Researcher: The binder covers a helical surface of the flagellar secretion chaperone FliS from Burkholderiaceae, where nonpolar side chains lie among charged ones.

The target sequence is: MYAAHRAIGAYAQVGVETSVVDASPHRLIAMLFEAARAAISLASAAMQRGDVLVRLRAFDKVISIIGQGLQASLDRERGGEIATQLDTLYDYMLRRLLLANATNDAAILEEVDRLLAPLQEAWSEIGKPGVVAGHLSVVS

The starting design, a 74-residue minibinder, is: MSKKEKKYEKESKERLKELKKVNKIIDKALAKLNKAVDEGDEEEIEKNREILIAALKRQLELTIEEKKALEELQ

Predicted starting complex, target first:
């Protein structure tokens, strides 16, 4: 039960600081991953068409979701080594996003998206009821 | 079955050993990425980003294998 319990323990309860409806802590983190990747896609599209206002707003959104959402939700005492790794990874992403925003570099946006993808997938796999034959669709 | 439990325990220990190695790879890649950002070394960033992505995917694979093995023990 190593990685799944460590990953779940890496995040403190999220719902306190969001405007989202009451959702499980797991669902709230899943929504943050989805929102961050959507904002990256919006920023990338805005860069392509030269829409500076949309680009800047989307960058602010991505940075806020990663820093104030995902990173701030980490429980480094309960999450141990994995929480420390995620904290460092989110710091790296934030540093890259600040550079991308300053230099208008779309490739950095794709880099951050490629890093978020396996994290989102891992989070999704952790929240499933388990890999039990015949029970994949059962909730509880 | 006691036989199934012994097989699970052996395989779970091996997965844990591999997971520890993968986590060390993740730590090293992150340290190199942060240093490469400080230095503006885009080639080093690309190299270590790919190492990191592969290691994260392997970490996921090991997690899934452990969950599946535990469910089969029931």
């Amino acid at each position: 039960m190593y990685a799944a319990h460590r990953a779940i323990g890496a995040y403190a309860q999220v719902g306190v600081e969001t405007s989202v409806v009451d959702a499980s802590p797991h669902r709230l983190i899943a929504m943050l991953f989805e929102a961050a990747r959507a904002a990256i896609s919006l920023a990338s599209a805005a860069m392509q068409r030269g829409d500076v206002l949309v680009r800047l707003r989307a960058f602010d959104k991505v940075i806020s979701i990663i820093g104030q959402g995902l990173q701030a939700s980490l429980d480094r005492e309960r999450g141990g080594e994995i929480a420390t790794q995620l904290d460092t990874l989110y710091d790296y992403m934030l540093r890259r996003l600040l550079l991308a925003n300053a230099t208008n570099d779309a490739a950095i946006l794709e880099e951050v998206d490629r890093l978020l993808a396996p994290l989102q997938e891992a989070w999704s796999e952790i929240g499933k009821p388990g890999v039990v034959a015949g029970h994949l669709s059962v909730v509880s | 079955m006691s036989k199934k439990e012994k097989k699970y325990e052996k395989e779970s220990k091996e997965r844990l050993k591999e997971l520890k190695k993968v986590n060390k790879i993740i730590d090293k890649a992150l340290a190199k990425l942060n240093k490469a950002v400080d230095e503006g070394d885009e080639e080093e960033i690309e190299k270590n980003r790919e190492i990191l992505i592969a290691a994260l995917k392997r970490q996921l694979e090991l997690t899934i294998e452990e969950k599946k093995a535990l469910e089969e023990l029931q």

Modeller: Every structure and outcome here is computed, and no binder has been made or measured. Each variant is compared with the reference, the best design so far.

Researcher: What do N34Y and L70V in the binder do to complex formation?

Modeller: It is predicted to be disfavoured. In the reference, Asn34 on helix 1 hydrogen-bonds to the target's Arg95, and Leu70 on helix 2 touches the target's Met1. The variant has no reliable placement, so neither substitution can be singled out.

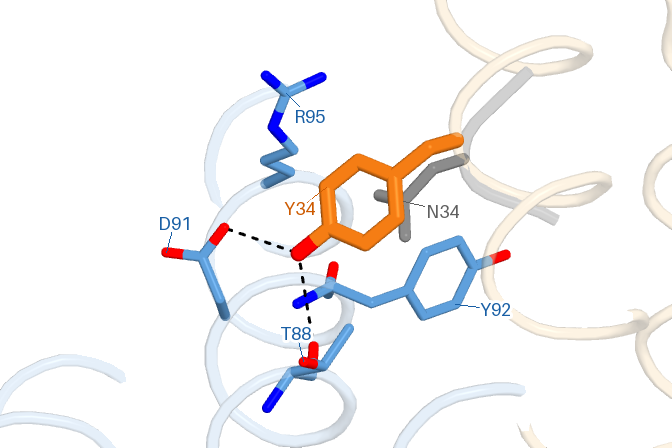
N34Y is shown near the target's Tyr92 and Arg95, with the old side chain gray, the new one orange and target residues blue. Here and below, any dashes link polar atoms that lie close in one sampled model; some don't hold up in repeat predictions, and the text doesn't count them.

Researcher: Do R49Q and I64K reduce affinity?

Modeller: No, predicted affinity is about steady, but the binder sits differently. Gln49 trades a salt bridge with the target's Glu111 for contacts with its Leu28 and Val14 backbone. Lys64 pairs with the target's Glu34, whereas Ile64 touches its Glu125. These positions cannot be assumed tolerant in the original pose, and the reference stays.

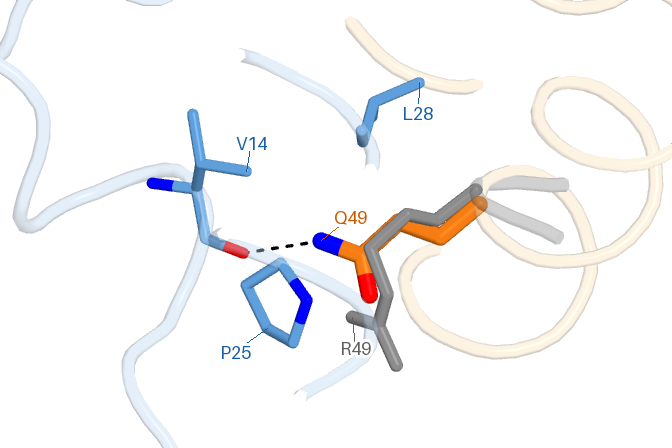
R49Q is shown by the target's Val14, Pro25 and Leu28, with the old binder overlaid on the new pose.

Researcher: Would N34V alone compromise the binder's hold?

Modeller: Yes, the modelled hold weakens, and the placement becomes uncertain. Valine cannot reproduce asparagine's hydrogen bond to the target's Arg95. Together with the tyrosine variant, this suggests that a compact polar side chain suits the spot.

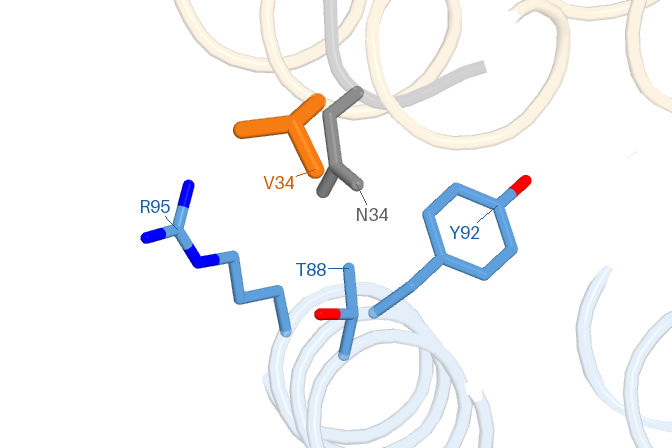
N34V is shown near the target's Thr88, Tyr92 and Arg95.

Researcher: How do D27E, L30A and I64R affect complex formation?

Modeller: It is predicted to be disfavoured, with no dependable pose. In the reference, Asp27 hydrogen-bonds to the target's Gln85, Leu30 rests against its Gln85, Thr88 and Leu89, and Ile64 meets its Glu125. Shrinking Leu30 could leave a gap, though the other substitutions may contribute.

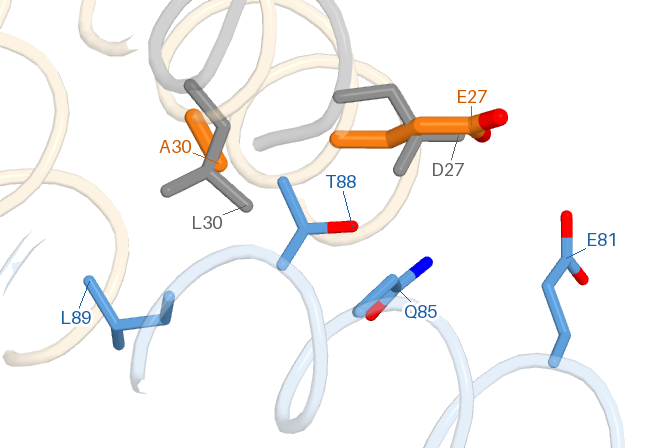
L30A and D27E are shown by the target's Glu81, Gln85, Thr88 and Leu89.

Researcher: Do L56M, K57R and T63F, all on helix 2, lower affinity?

Modeller: No, predicted affinity rises. Leu56 touches only the target's Pro118, while the flexible Met56 also reaches its Leu89, Leu115 and Leu119. Lys57 just grazes Pro118, but Arg57 lies against it and forms a salt bridge with the target's Glu121. Phe63 meets the target's Glu125 and Ile126, where threonine has no lasting contact. Any of these could help, and all enter the reference.

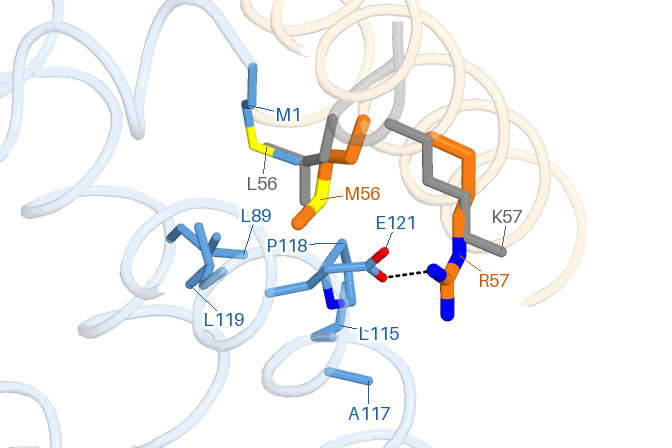
L56M and K57R are shown with the target's Leu89, Leu115, Pro118, Leu119 and Glu121.

Researcher: Would Q59R loosen the hold?

Modeller: Unlikely; it is expected to tighten. Gln59 has no consistent partner, whereas the longer arginine donates a hydrogen bond to the target's Gln85. That seems to outweigh lost contacts with the target's Leu115 and Leu119. Arg59 is carried forward.

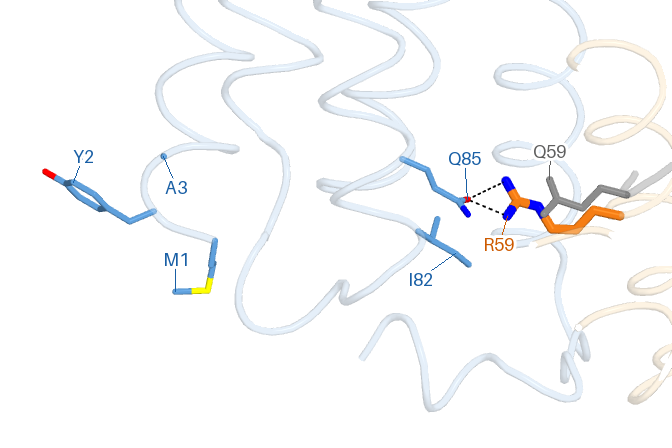
Q59R is shown near the target's Ile82 and Gln85.

Researcher: What happens to complex formation with E42A, R49S and L60F?

Modeller: It is predicted to be strongly disfavoured. Ala42 gives up a salt bridge with the target's Arg96, and Ser49 keeps only a hydrogen bond to its Glu111. The binder's Glu50 also parts from the target's Arg114, and Phe60 lacks leucine's contact with the target's Glu121. The lost charge pairs are a plausible cause, but none is isolated.

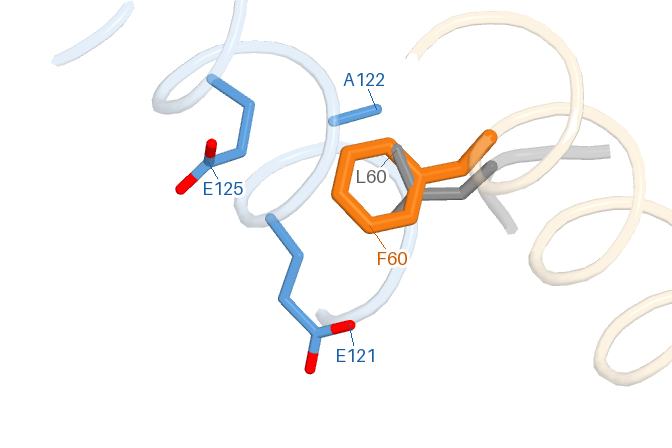
L60F is shown against the target's Glu121, Ala122 and Glu125.

Researcher: Do V37D and I64V reduce affinity?

Modeller: No, modelled affinity increases, and both join the reference. Asp37 keeps valine's contact with the target's Tyr92 and adds salt bridges to its Arg95 and Arg96, although the binder's Asp38 lets go of Arg95. Val64 still touches the target's Glu125. An acid beside these arginines is the likelier explanation, though the substitutions come together.

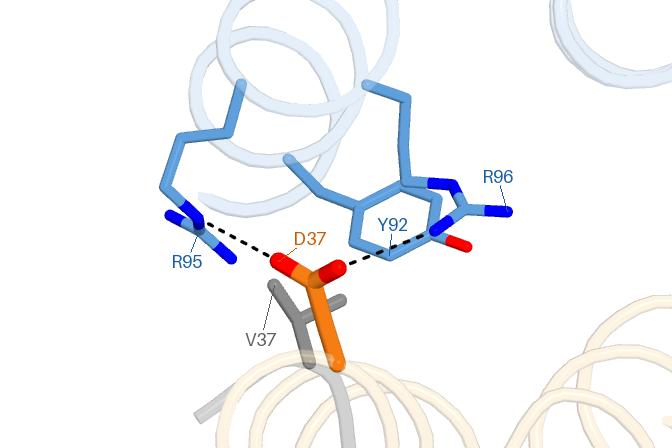
V37D is shown with the target's Tyr92, Arg95 and Arg96.

Researcher: Would R49W, L60R and K67R compromise the hold?

Modeller: Yes, severely, according to the prediction, which finds no convincing pose. Tryptophan cannot replace Arg49's salt bridge with the target's Glu111. Arginine may crowd the target's Ala122, which Leu60 touches, and could alter Lys67's hydrogen bond to the backbone of the target's Glu125. Their separate effects are unresolved.

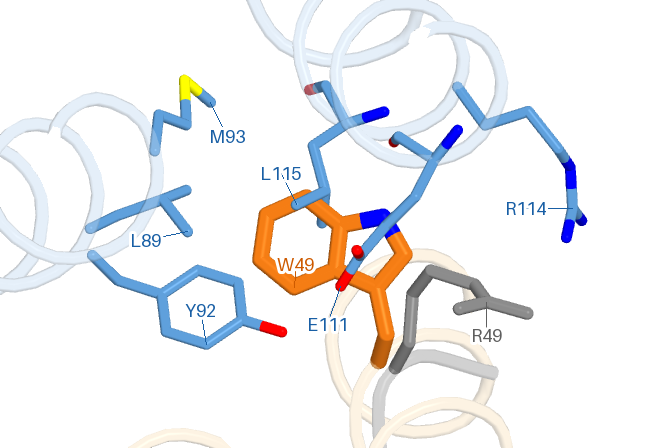
R49W is shown near the target's Glu111, Arg114 and Leu115, with the variant overlaid on the reference pose.

Researcher: How does L60A affect complex formation?

Modeller: It is predicted to be essentially unaffected. Alanine keeps the contact with the target's Ala122 while giving up its Glu121 and Glu125, so leucine's extra reach appears dispensable. The reference keeps Leu60.

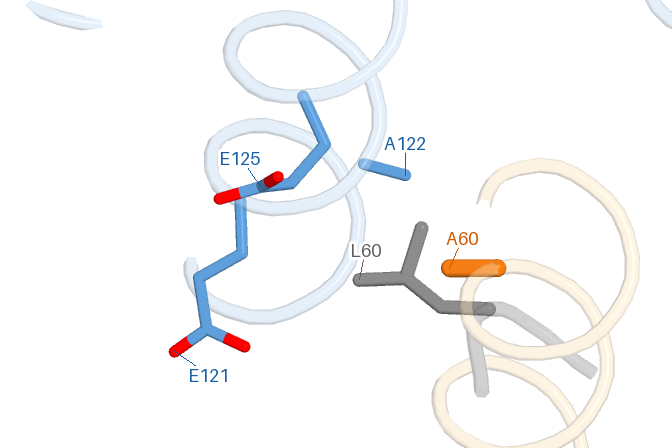
L60A is shown against the target's Glu121, Ala122 and Glu125.

Researcher: Do D37S and L60F lower affinity?

Modeller: Yes, computed affinity falls, and the pose shifts. Ser37 still touches the target's Tyr92 but cannot form salt bridges with its Arg95 and Arg96. Phe60 again loses the target's Glu121. Either the missing charge or the bulky ring could be responsible.

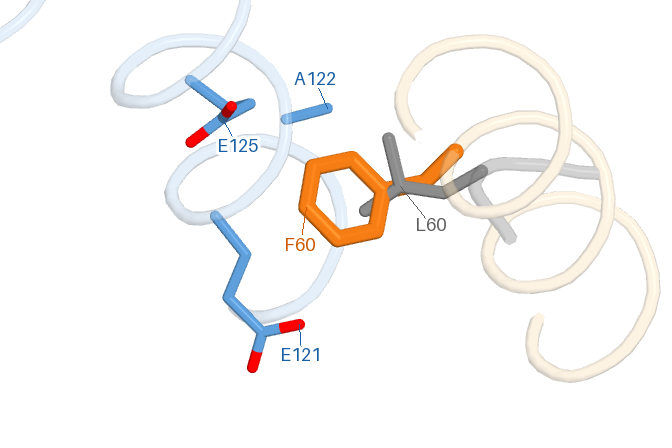
L60F is shown beside the target's Glu121, Ala122 and Glu125.

Researcher: Would L30E weaken the hold?

Modeller: Yes, the predicted hold is far weaker, and the binder has no trustworthy position. Leu30 fits against the target's Gln85, Thr88 and Leu89. Glutamate there probably buries a charge without a partner. Like the variant containing Ala30, this points to a need for nonpolar bulk.

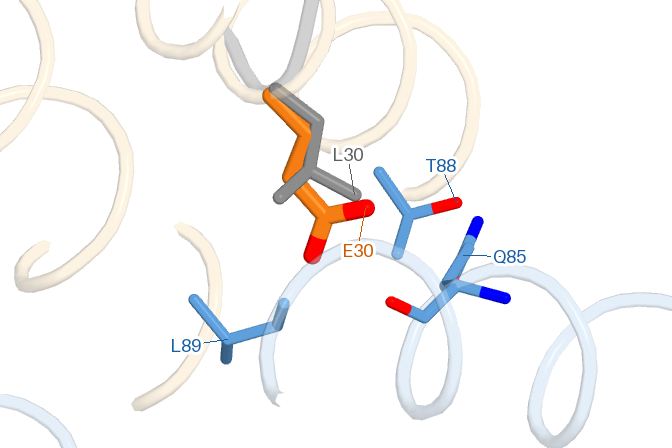
L30E is shown by the target's Gln85, Thr88 and Leu89, with the variant overlaid on the reference pose.

Researcher: What do D37F and E50D do to complex formation?

Modeller: It is predicted to be disfavoured. Phe37 lies against the target's Tyr92, Arg95 and Arg96 but offers no charge, although the binder's Asp38 regains Arg95. The shorter Asp50 still pairs with the target's Arg114, while the neighbouring Arg49 loses its bridge to the target's Glu111. Either substitution may carry the cost.

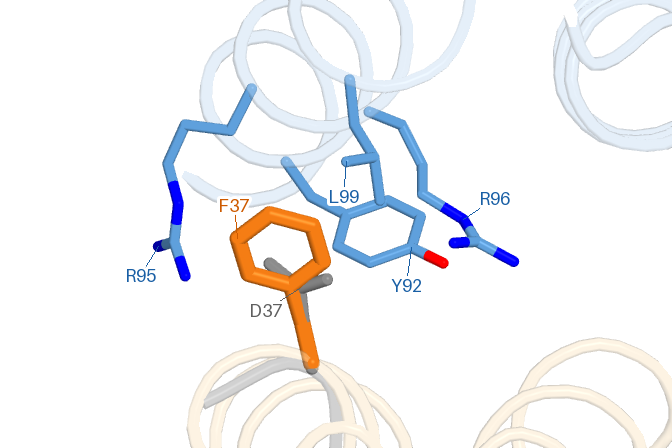
D37F is shown with the target's Tyr92, Arg95, Arg96 and Leu99.

Researcher: Do E9K, S12R, D27T and L60A reduce affinity?

Modeller: No, predicted affinity improves, and all four are carried forward. Positions 9 and 12 make no lasting target contact, before or after. Thr27 keeps the hydrogen bond to the target's Gln85 while removing a negative charge near its Glu81. Ala60 again touches only the target's Ala122, and is neutral by itself. Relief of repulsion is plausible, but the added positive charge could also matter.

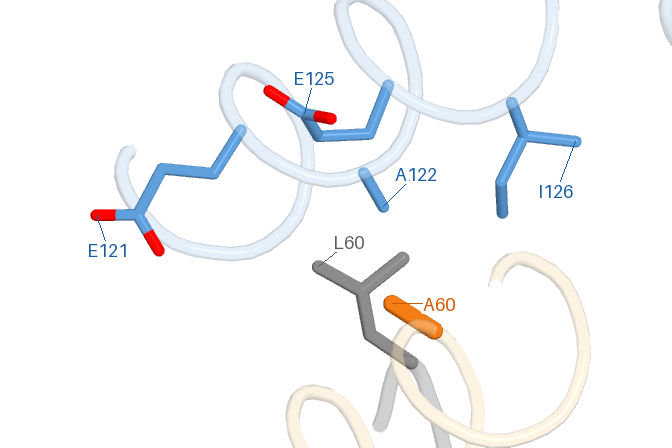
L60A is shown with the target's Glu121, Ala122, Glu125 and Ile126.

Researcher: Would I53A compromise the hold?

Modeller: Yes, the hold is expected to weaken greatly. Ile53 sits against the target's Arg114, Leu115 and Pro118, whereas alanine scarcely reaches Pro118. The salt bridges made by the binder's Arg49 and Glu50 also disappear, suggesting that isoleucine seats this stretch of helix 2.

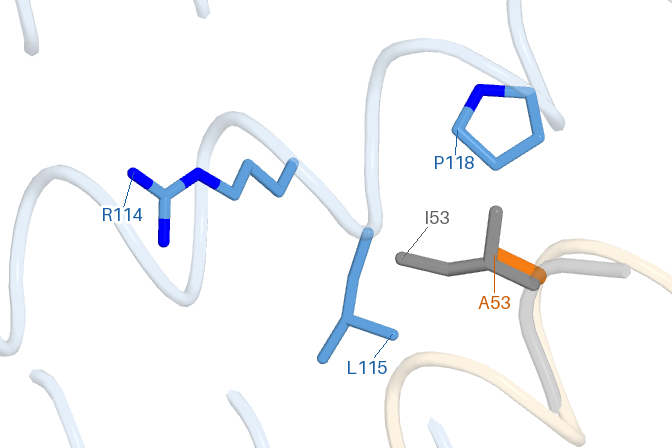
I53A is shown by the target's Arg114, Leu115 and Pro118.

Researcher: How do I26A and R59M affect complex formation?

Modeller: It is predicted to be strongly disfavoured, with no credible pose. In the reference, Ile26 leans on the target's Gln85, while Arg59 hydrogen-bonds to that residue and touches the target's Ile82. Alanine has less reach and methionine cannot donate the bond, so both may undermine the same site.

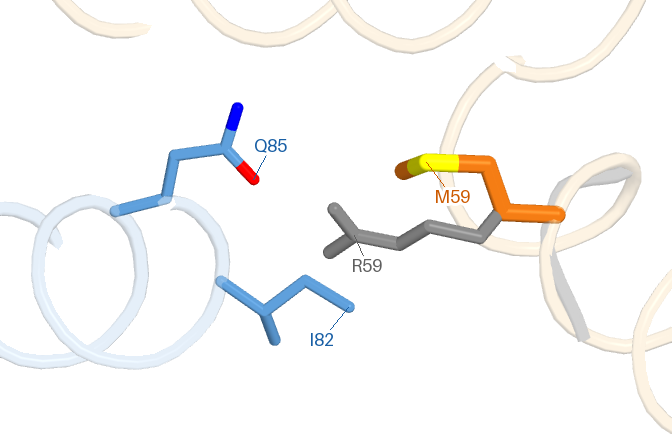
R59M is shown by the target's Ile82 and Gln85, with the variant overlaid on the reference pose.

Researcher: Which design is best overall, and what does this target want?

Modeller: The best carries E9K, S12R, D27T, V37D, L56M, K57R, Q59R, L60A, T63F and I64V. It is predicted to bind far better than the start, with a confidently modelled interface.

Its sequence is: MSKKEKKYKKERKERLKELKKVNKIITKALAKLNKADDEGDEEEIEKNREILIAAMRRRAELFVEEKKALEELQ

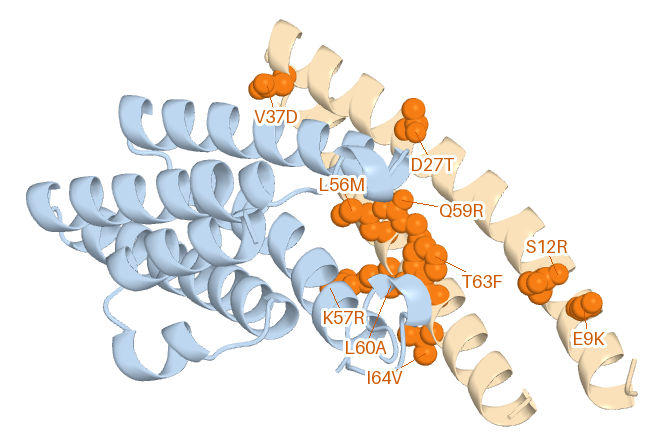
The whole final complex shows the target in pale blue, the binder in pale orange and side chains that differ from the start as orange spheres.

The predictions favour substantial nonpolar side chains at binder positions 30 and 53, against the target's Leu89, Leu115 and Pro118. They also favour hydrogen bonds from Asn34 to the target's Arg95 and from Arg59 to its Gln85. Each of these has support from a single substitution.

Combined substitutions give less certain support for Met56 and Phe63 on the nonpolar surface, and for Ile26 and an uncharged Thr27 beside Gln85. The same goes for complementary charges: acids at 37, 42 and 50 facing the target's Arg95, Arg96 and Arg114, and arginines at 49 and 57 facing its Glu111 and Glu121. Alanine suffices at 60.

The predictions argue against charge at 30, a shortened side chain at 53 and valine at 34, and, more tentatively, against bulky residues at 60 or giving up those salt bridges.